# Substitutions in an antibody Fv against a HigA family antidote protein

The target was a bacterial addiction module antidote protein of the HigA family.

Target sequence: MVKKRIPPVHPGVYLKELLDELALSQYRLAKDIGVSAMRVNYVVNGKRPVTAELALRLGRYFGQNPRYWLNIQSRYDMDTVEDTLSDQVARQIRPLAVAVAAIA

Starting Fv, numbered sequentially along each chain: VH: EVQLVESGAEVKKPGSSVKVSCKASGYTFLFRPLHWVRQAPGQGLEWMGGIDPLEDETYYAQKFQGRVTITADESTSTAYMELSSLRSEDTAVYYCAREGIINGYYFSVWGQGTTVTVSS VL: QSALTQPASVSGSLGQSVTISCTGTSSDVGYGNSVSWYQQHPGKAPNLMIYETNRASGVSNRFSGSKSGNTASLTISGLQAEDEADYYCSSSISGNEWVFGGGTKLTVL

Backbone model:
């Protein structure tokens, strides 16, 4: 059976939903936060990540905690890697054989 | 367009549990925390707790700690609230509500409410 | 977070203005916690009216919110019959903990 998981969701989806709810253009956002319209477009279309610097600009502009943008990006990155590399990583890497409780 | 649709009314006996569902549509479920707020007959609104599906984190009002469990299923865009050890004082309308996205903390969208009646 | 204090009821005549207060403490409202206002008609779910000083989408400009010291205020100008409802304030600092005021019944005379 195929497992029931949602596909990885890029932070650009969140940005697009936010722009649509606010009736705010990509051009106006780019101008107001001081980045190129191309950069905003690439993020919206899932072609570039939200970096910490962009998260800070977006968080300041929208009155949000900037870390929320990074949390979305981090979730997307992990979901993507797990979908594409999880089996390979499990085959190639064995867990460390150490009694972890003895270290604590 | 954005909707929160809750499960149907429930009648329960004291000491039992109730589980209310809240199905979200019109937005990406992962991106917005979802909360439960109740209202006893003739009384005000009372926050019970919430869940951030992005981080899989839950928060509970101290009054309900130990009796309420909030979960979410991302694949069905559905949140759940289970209240155990029911008493007559738990008779109320139970709302789910979604956080807003800009300029602070607030509940932008509300479900229609689920009436839970606890009687012997 | 402490309870938020609202008057139990307020009233005003058609066309007049009314202000509903929501008083917290220096460690919540006075500290700068996010304050929001909800309207509830009988038998209906609450509806967001104001978050901080911003009107929610579709809310008439007759509704406005303000904060000063430990008190947030909702002002409704040009009172209309449909404004008769219960009004609640809410406060939160981080989204992890929320408190509602006790509610205010607005009667339009």
């Amino acid at each position: 059976m195929v497992k029931k998981r949602i596909p990885p969701v890029h932070p650009g989806v969140y940005l697009k939903e936010l722009l649509d709810e606010l009736a705010l253009s990509q051009y106006r956002l780019a101008k107001d936060i001081g980045v190129s319209a191309m950069r905003v477009n690439y993020v919206v279309n899932g072609k570039r990540p939200v970096t910490a610097e962009l998260a800070l600009r977006l968080g300041r502009y929208f009155g949000q905690n900037p870390r929320y943008w990074l949390n979305i990006q981090s979730r997307y990155d992990m979901d993507t890697v797990e979908d594409t590399l999880s089996d390979q990583v499990a085959r190639q890497i064995r867990p460390l054989a150490v009694a972890v409780a003895a270290i604590a | 367009e954005v909707q929160l649709v809750e499960s149907g009314a429930e009648v329960k006996k004291p000491g039992s549990s109730v589980k209310v569902s809240c199905k979200a549509s019109g937005y990406t479920f992962l991106f917005r925390p979802l909360h439960w707020v109740r209202q006893a007959p003739g009384q005000g609104l009372e926050w019970m707790g919430g869940i951030d599906p992005l981080e899989d984190e839950t928060y509970y009002a101290q009054k309900f700690q130990g009796r309420v469990t909030i979960t979410a299923d991302e694949s069905t865009s559905t949140a759940y609230m289970e209240l155990s050890s029911l008493r007559s004082e738990d008779t109320a309308v139970y709302y789910c509500a979604r956080e807003g996205i800009i300029n602070g903390y607030y509940f932008s969208v509300w479900g229609q409410g689920t009436t839970v009646t606890v009687s012997s | 977070q402490s309870a938020l204090t609202q008057p139990a009821s307020v009233s005003g005549s058609l066309g007049q203005s009314v202000t509903i207060s929501c008083t917290g403490t220096s460690s919540d409202v006075g500290y700068g916690n996010s304050v929001s206002w909800y309207q509830q008609h009988p038998g209906k779910a609450p509806n967001l009216m104001i978050y901080e000083t911003n009107r929610a989408s579709g809310v008439s400009n007759r509704f406005s919110g303000s904060k000063s010291g430990n008190t947030a205020s909702l002002t409704i100008s040009g009172l209309q019959a449909e404004d008769e409802a219960d009004y609640y304030c809410s406060s939160s600092i981080s989204g992890n903990e929320w408190v509602f005021g006790g509610g205010t019944k607005l009667t339009v005379l």

All structures and binding effects here were computed, not measured.

## Heavy-chain I101E and N103R

Between the parent and the I101E/N103R mutant, the better predicted binder was the parent, by far. Heavy-chain Ile101 had rested against target Leu18 and made a backbone hydrogen bond to Gln64, while heavy-chain Asn103 paired backbone to backbone with target Phe62 and Gly63. The mutant could not be placed reliably, so neither new charge could be singled out.

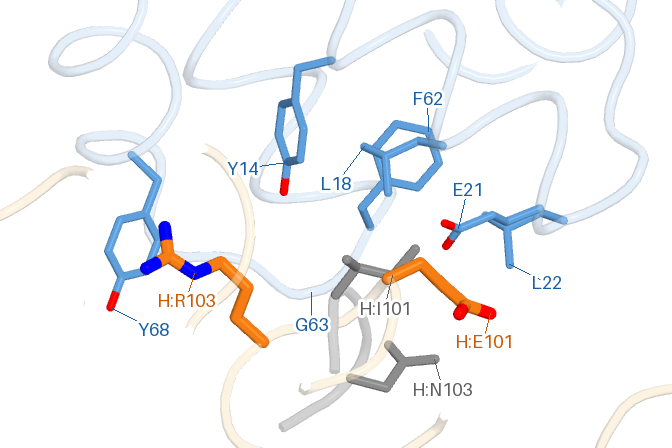
Heavy-chain I101E and N103R near target Leu18, Phe62 and Gly63, with old side chains gray, new ones orange and target residues blue. Dashes in these pictures mark polar contacts in a single prediction; the text follows the consensus of the predictions, so the two can differ.

## Heavy-chain L30Q

Modelling suggested that L30Q left affinity lower than before. Glutamine lay against target Arg75 as leucine had, but heavy-chain Ile102 lost its contact with target Phe62. Position 30 may prefer a nonpolar side chain, though its own contacts did not explain the decline.

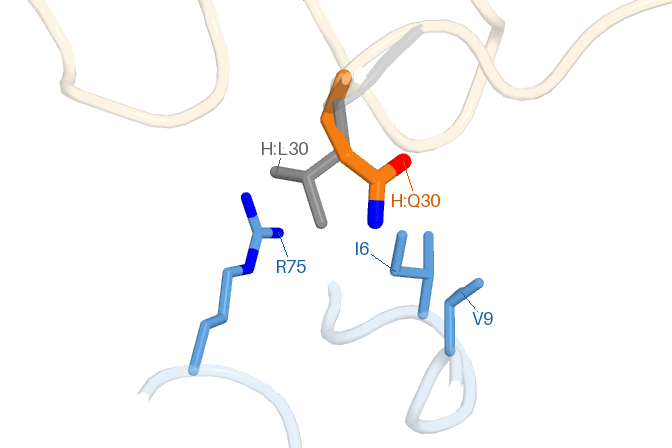
Heavy-chain L30Q beside target Ile6, Val9 and Arg75.

## Heavy-chain I101Q

Against the target, the I101Q form was predicted to perform better than the parent. Glutamine kept the backbone bond to target Gln64, added hydrogen bonds to Tyr14 and Tyr68, and leaned on Tyr68. Target Leu18, formerly covered by heavy-chain Ile101, was picked up by the neighbouring Ile102. A neutral amide can partner tyrosine hydroxyls as isoleucine cannot, which plausibly explained the gain. This mutant became the parent.

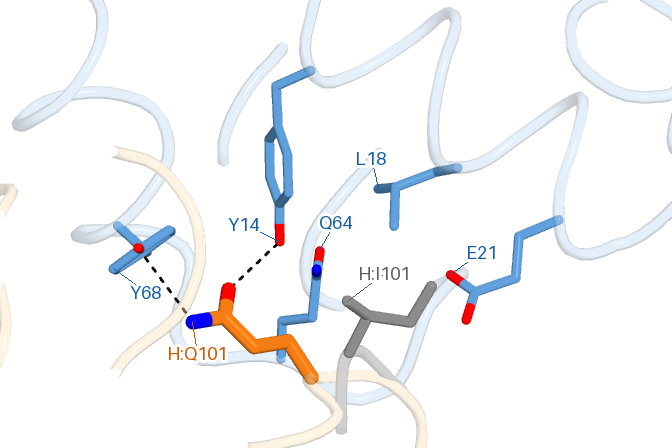
Heavy-chain I101Q among target Tyr14, Leu18, Gln64 and Tyr68.

## Heavy-chain F31M and Q101F

For the F31M/Q101F mutant, computed affinity declined sharply, and no dependable complex emerged. Heavy-chain Phe31 had nestled among target Val9, Val13, Tyr14 and Ile72. Flexible methionine may have filled that hydrophobic patch poorly, and phenylalanine at 101 could not reproduce glutamine's bonds to the target tyrosines. Either could have been responsible.

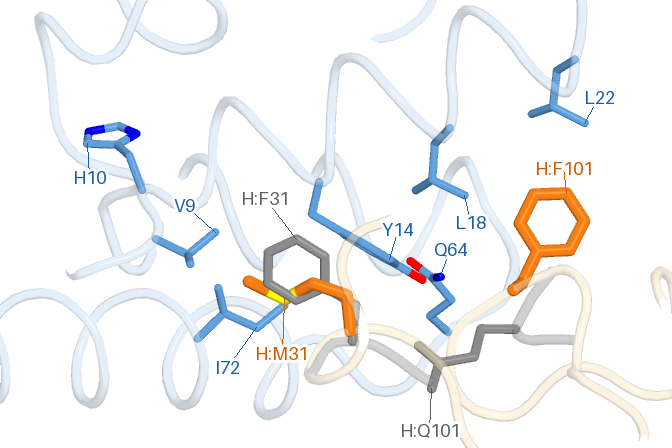
Heavy-chain F31M and Q101F with target Val9, Tyr14, Leu18 and Ile72.

## Heavy-chain N103Q and G104Y

The modelled interaction of the N103Q/G104Y mutant lost much of the parent's strength. Heavy-chain Gln103 touched target Gly63 but lacked the backbone bond to Phe62. Heavy-chain Gly104 had grazed target Gly63, and the tyrosine replacing it found no lasting partner. Heavy-chain Leu54 also left target Asn71 and Arg75, and heavy-chain Gln101 lost its bond to target Tyr68. Replacing a flexible glycine may have reshaped CDR-H3, and a new contact between heavy-chain Ser75 and target Lys4 did not compensate.

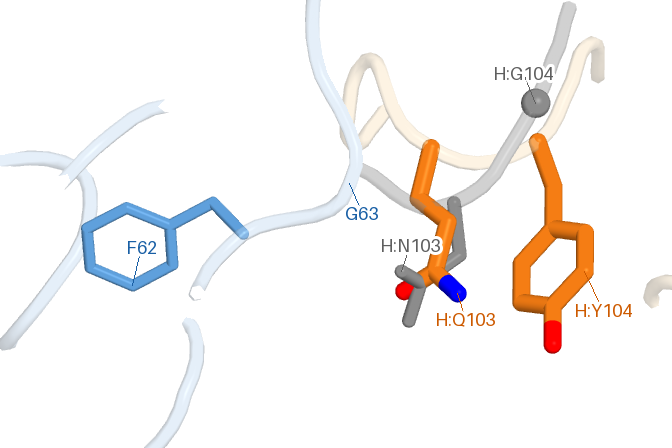
Heavy-chain N103Q and G104Y beside target Phe62 and Gly63.

## Heavy-chain T28N and N103Y

Relative to the parent, T28N/N103Y was expected to bind far worse. Heavy-chain Thr28 had hydrogen-bonded to target Glu17 through backbone and side chain, and heavy-chain Asn103 had held the backbone of target Phe62. Losing the hydroxyl or adding a bulky ring could have upset these bonds, but the mutant's placement was too uncertain to tell.

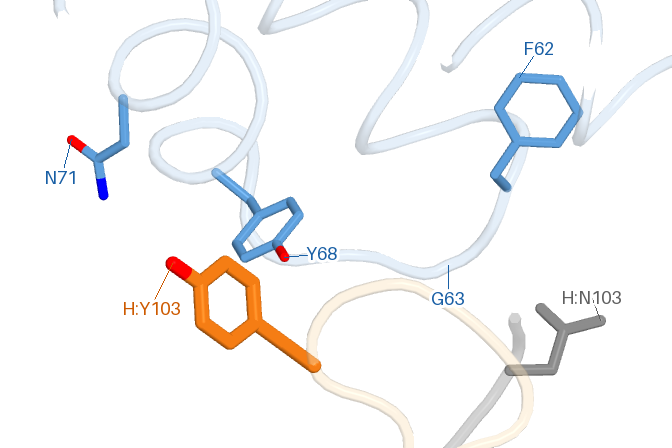
Heavy-chain N103Y, laid onto the earlier design's pose, near target Phe62 and Gly63.

## Heavy-chain L54H and I102V

Of the parent and the L54H/I102V mutant, the predictions strongly preferred the parent. Heavy-chain Leu54 had sat against target Tyr68, Asn71, Ile72 and Arg75, and heavy-chain Ile102 against target Leu18 and Leu22. The mutant gave no trustworthy structure, though polar histidine seemed a poor match for the helical face that leucine had covered.

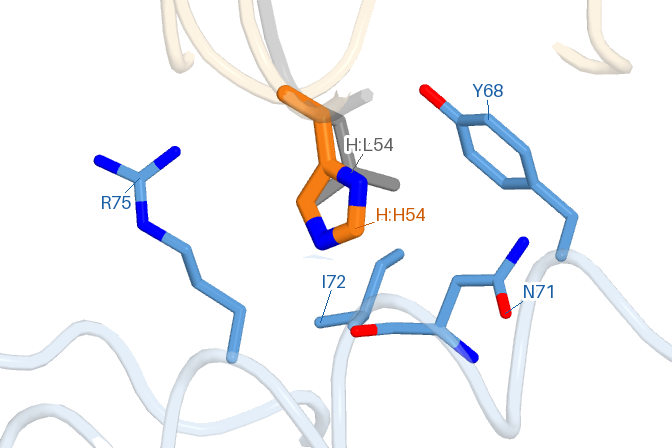
Heavy-chain L54H, overlaid on the earlier design's pose, with target Tyr68, Asn71, Ile72 and Arg75.

## Heavy-chain F31H and N103W

The calculations suggested that F31H/N103W left affinity far lower, with no settled binding mode. Histidine kept a ring at heavy-chain 31 but offered polarity to the patch around target Val9 and Ile72. Tryptophan added bulk where asparagine had met the target backbone. Their effects could not be separated.

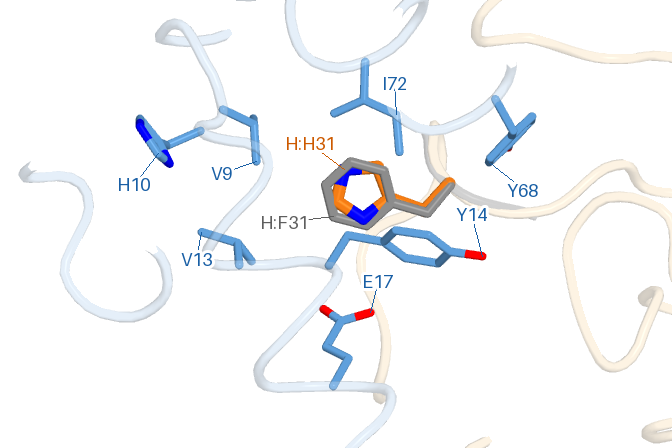
Heavy-chain F31H, superposed on the earlier design's pose, among target Val9, Val13, Tyr14 and Ile72.

## Heavy-chain E55D

The E55D form performed far worse than the parent in the predictions. Heavy-chain Glu55 had lain against target Asn71 and hydrogen-bonded to it. Aspartate keeps the charge but is a methylene shorter, so reach may have mattered. Without a reliable mutant complex, the size of the drop went unexplained.

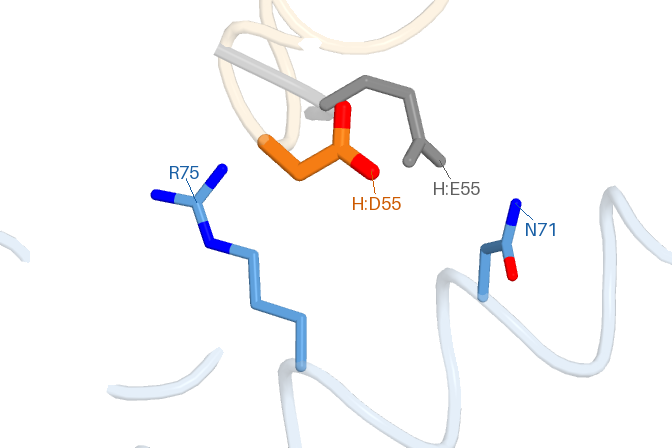
Heavy-chain E55D near target Asn71 and Arg75.

## Heavy-chain L30I and G100F

For the L30I/G100F mutant, predicted affinity improved. Heavy-chain Ile30 kept target Arg75 and also reached Ile6. Heavy-chain Gly100 had lacked a stable contact, whereas phenylalanine spread over target Leu18, Glu21 and Leu22.

Elsewhere, heavy-chain Leu54 and Asn103 gained backbone bonds to target Arg75 and Gly63, respectively, and heavy-chain Glu74 met target Ile6. Heavy-chain Gln101 lost its hold on the target tyrosines. Added nonpolar burial probably outweighed that loss, although neither substitution was tested alone. Both were carried forward.

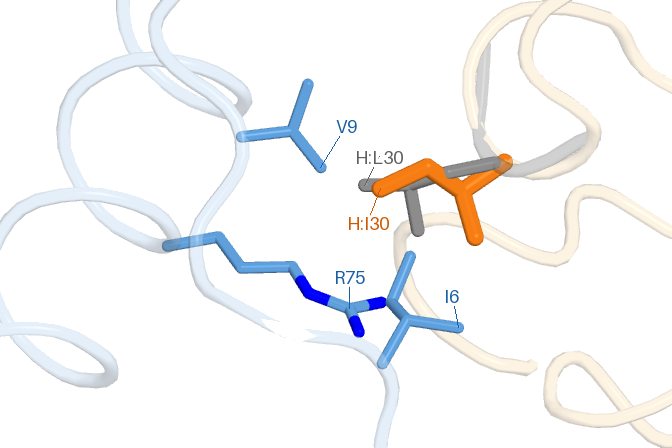
Heavy-chain L30I beside target Ile6, Val9 and Arg75.

## Heavy-chain R32H and light-chain V29I

The computed interaction of the R32H/V29I mutant gained strength over the parent. Heavy-chain Arg32 had formed a salt bridge with target Glu21, while histidine only brushed target Tyr14 and Tyr68. Light-chain residue 29 made no persistent target contact in either form. Heavy-chain Pro53 gained a backbone bond to target Arg75, and heavy-chain Phe100 slipped off target Leu22. These contacts did not readily explain the gain, but the mutant became the parent.

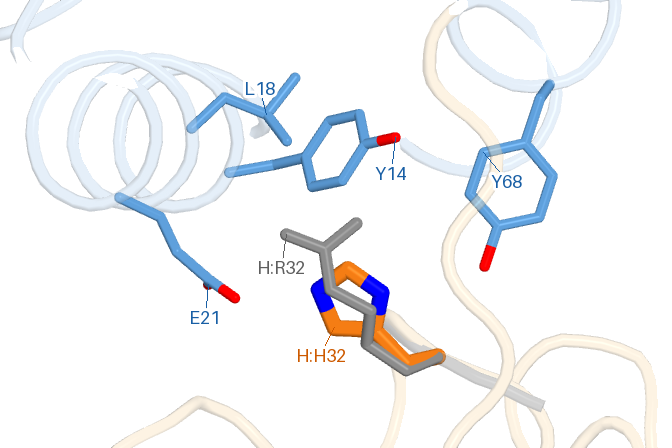
Heavy-chain R32H with target Tyr14, Glu21 and Tyr68.

## Heavy-chain I30V and R98M

Compared with the parent, I30V/R98M was predicted to bind much worse, and its position on the target was unresolved. Valine shortened the side chain that had touched target Ile6 and Arg75. Methionine removed the charge behind the remaining salt bridge to target Glu21, a plausible but unproven cause.

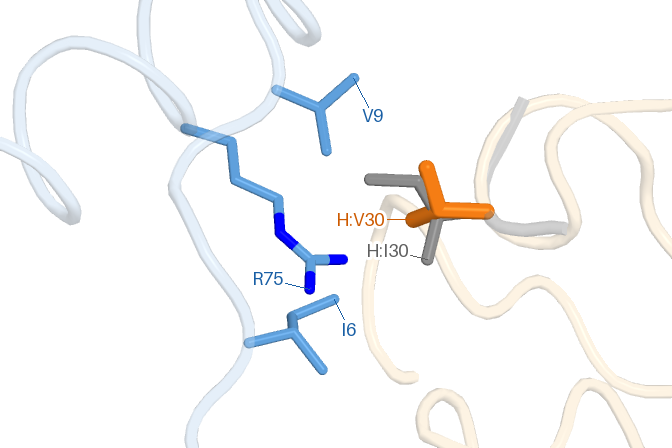
Heavy-chain I30V near target Ile6, Val9 and Arg75.

## Heavy-chain I102V and N103R

Of the parent and the I102V/N103R mutant, neither was clearly the better predicted binder, so the parent stayed. Valine kept target Leu22 and Phe62 but no longer reached Leu18. Arginine kept the backbone bond to target Phe62 but not Gly63, and heavy-chain Pro53 lost its bond to target Arg75. This tolerance pointed toward I101E and L54H as the damaging halves of the earlier pairs, although those had different parents.

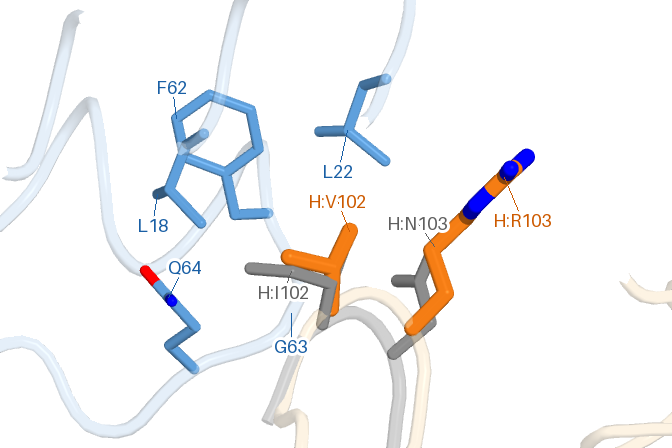
Heavy-chain I102V and N103R with target Leu18, Leu22, Phe62 and Gly63.

## Heavy-chain F31V and L54F

Modelling indicated that F31V/L54F left affinity far below the parent's, with no credible bound arrangement. Heavy-chain Phe31 and Leu54 had both contacted target Tyr68 and Ile72. Shrinking the first may have left a cavity, while enlarging the second may have crowded the helix.

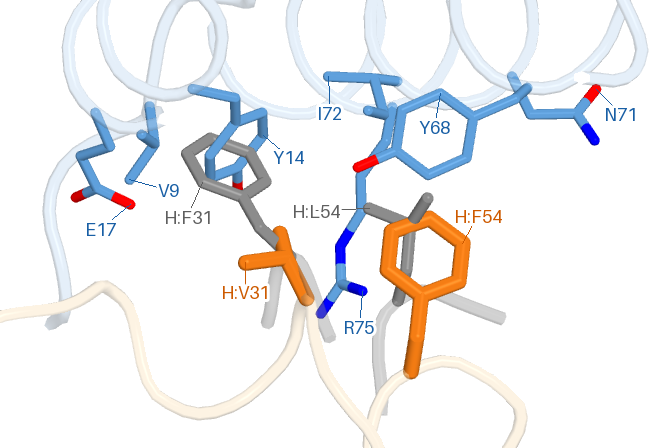
Heavy-chain F31V and L54F around target Tyr14, Tyr68, Ile72 and Arg75.

## Heavy-chain E55L and Q101L

Against the target, the E55L/Q101L form was computed to perform far worse than the parent. Heavy-chain Leu55 touched target Asn71 as glutamate had. Heavy-chain Gln101 had only skimmed target Phe62, Gly63, Gln64 and Tyr68, and its replacement settled on Leu18. Heavy-chain Phe100 regained target Leu22, but heavy-chain Ile102 lost target Leu18, and heavy-chain Asn103 lost its backbone pairing. Leucine at 101 may have drawn CDR-H3 out of position, though E55L could also have contributed.

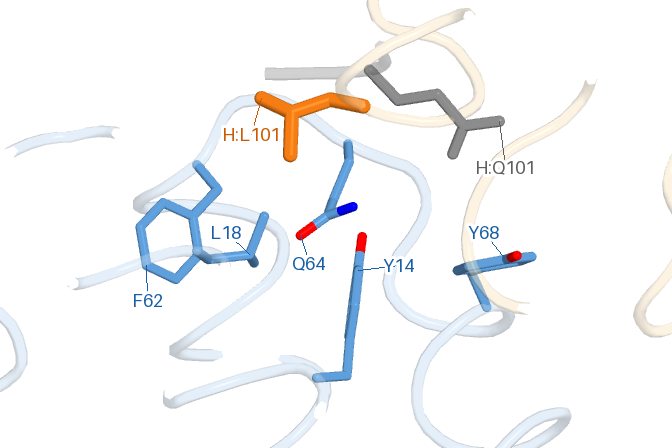
Heavy-chain Q101L among target Leu18, Phe62, Gln64 and Tyr68.

## Heavy-chain I102R

For the I102R mutant, predicted affinity fell steeply. Isoleucine had fitted against target Leu18, Leu22 and Phe62, whereas arginine lay on Tyr68, probably because a charge is costly to bury in that hydrophobic cluster. Heavy-chain Pro53 and Leu54 let go of target Arg75, and Leu54 also left target Asn71. New hydrogen bonds from heavy-chain Glu55 and Gln101 to target Asn71 and the Phe62 backbone, respectively, did not make up the difference.

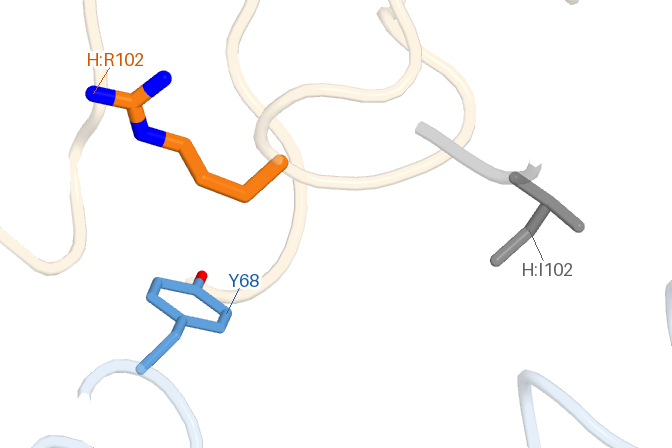
Heavy-chain I102R beside target Tyr68, with the old binder laid onto the new pose.

## The final design and what the predictions favored

The best design carried heavy-chain L30I, R32H, G100F and I101Q with light-chain V29I, and was predicted to bind far better than the starting Fv.

Final sequence: VH: EVQLVESGAEVKKPGSSVKVSCKASGYTFIFHPLHWVRQAPGQGLEWMGGIDPLEDETYYAQKFQGRVTITADESTSTAYMELSSLRSEDTAVYYCAREFQINGYYFSVWGQGTTVTVSS VL: QSALTQPASVSGSLGQSVTISCTGTSSDIGYGNSVSWYQQHPGKAPNLMIYETNRASGVSNRFSGSKSGNTASLTISGLQAEDEADYYCSSSISGNEWVFGGGTKLTVL

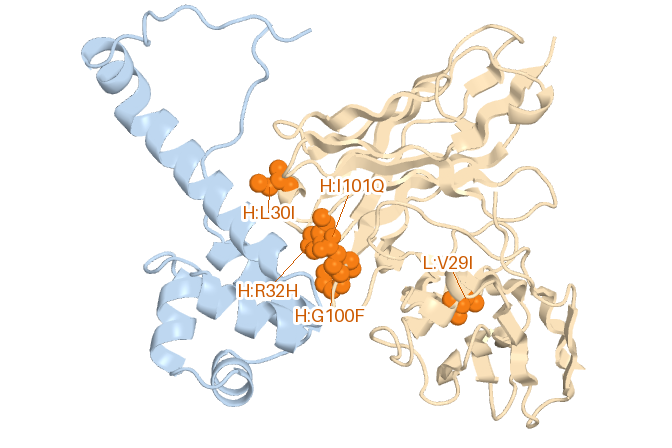
The final complex, with the target pale blue, the binder pale orange and side chains that differ from the start as orange spheres.

The heavy chain carried the confidently modelled interface. The predictions favored closely fitting hydrophobic side chains on it: Phe31 among target Val9, Val13, Tyr14 and Ile72, Leu54 on the target helix from Tyr68 to Arg75, and isoleucine or perhaps valine at 102 against target Leu22 and Phe62. Heavy-chain Ile30 and Phe100, favored as a pair, extended this surface.

Around that core, heavy-chain Thr28 bonded to target Glu17, heavy-chain Arg98 and framework Glu74 formed salt bridges with target Glu21 and Arg75, and the backbone of heavy-chain 103 paired with target Phe62 and Gly63. Glutamine fared best at heavy-chain 101, and glutamate beat aspartate at 55.

On the heavy chain, the predictions argued most directly against glutamine at 30, aspartate at 55 and arginine at 102. They also disfavored every mutant that replaced Thr28, Phe31, Leu54, Arg98 or Gly104, though that evidence came only from paired substitutions.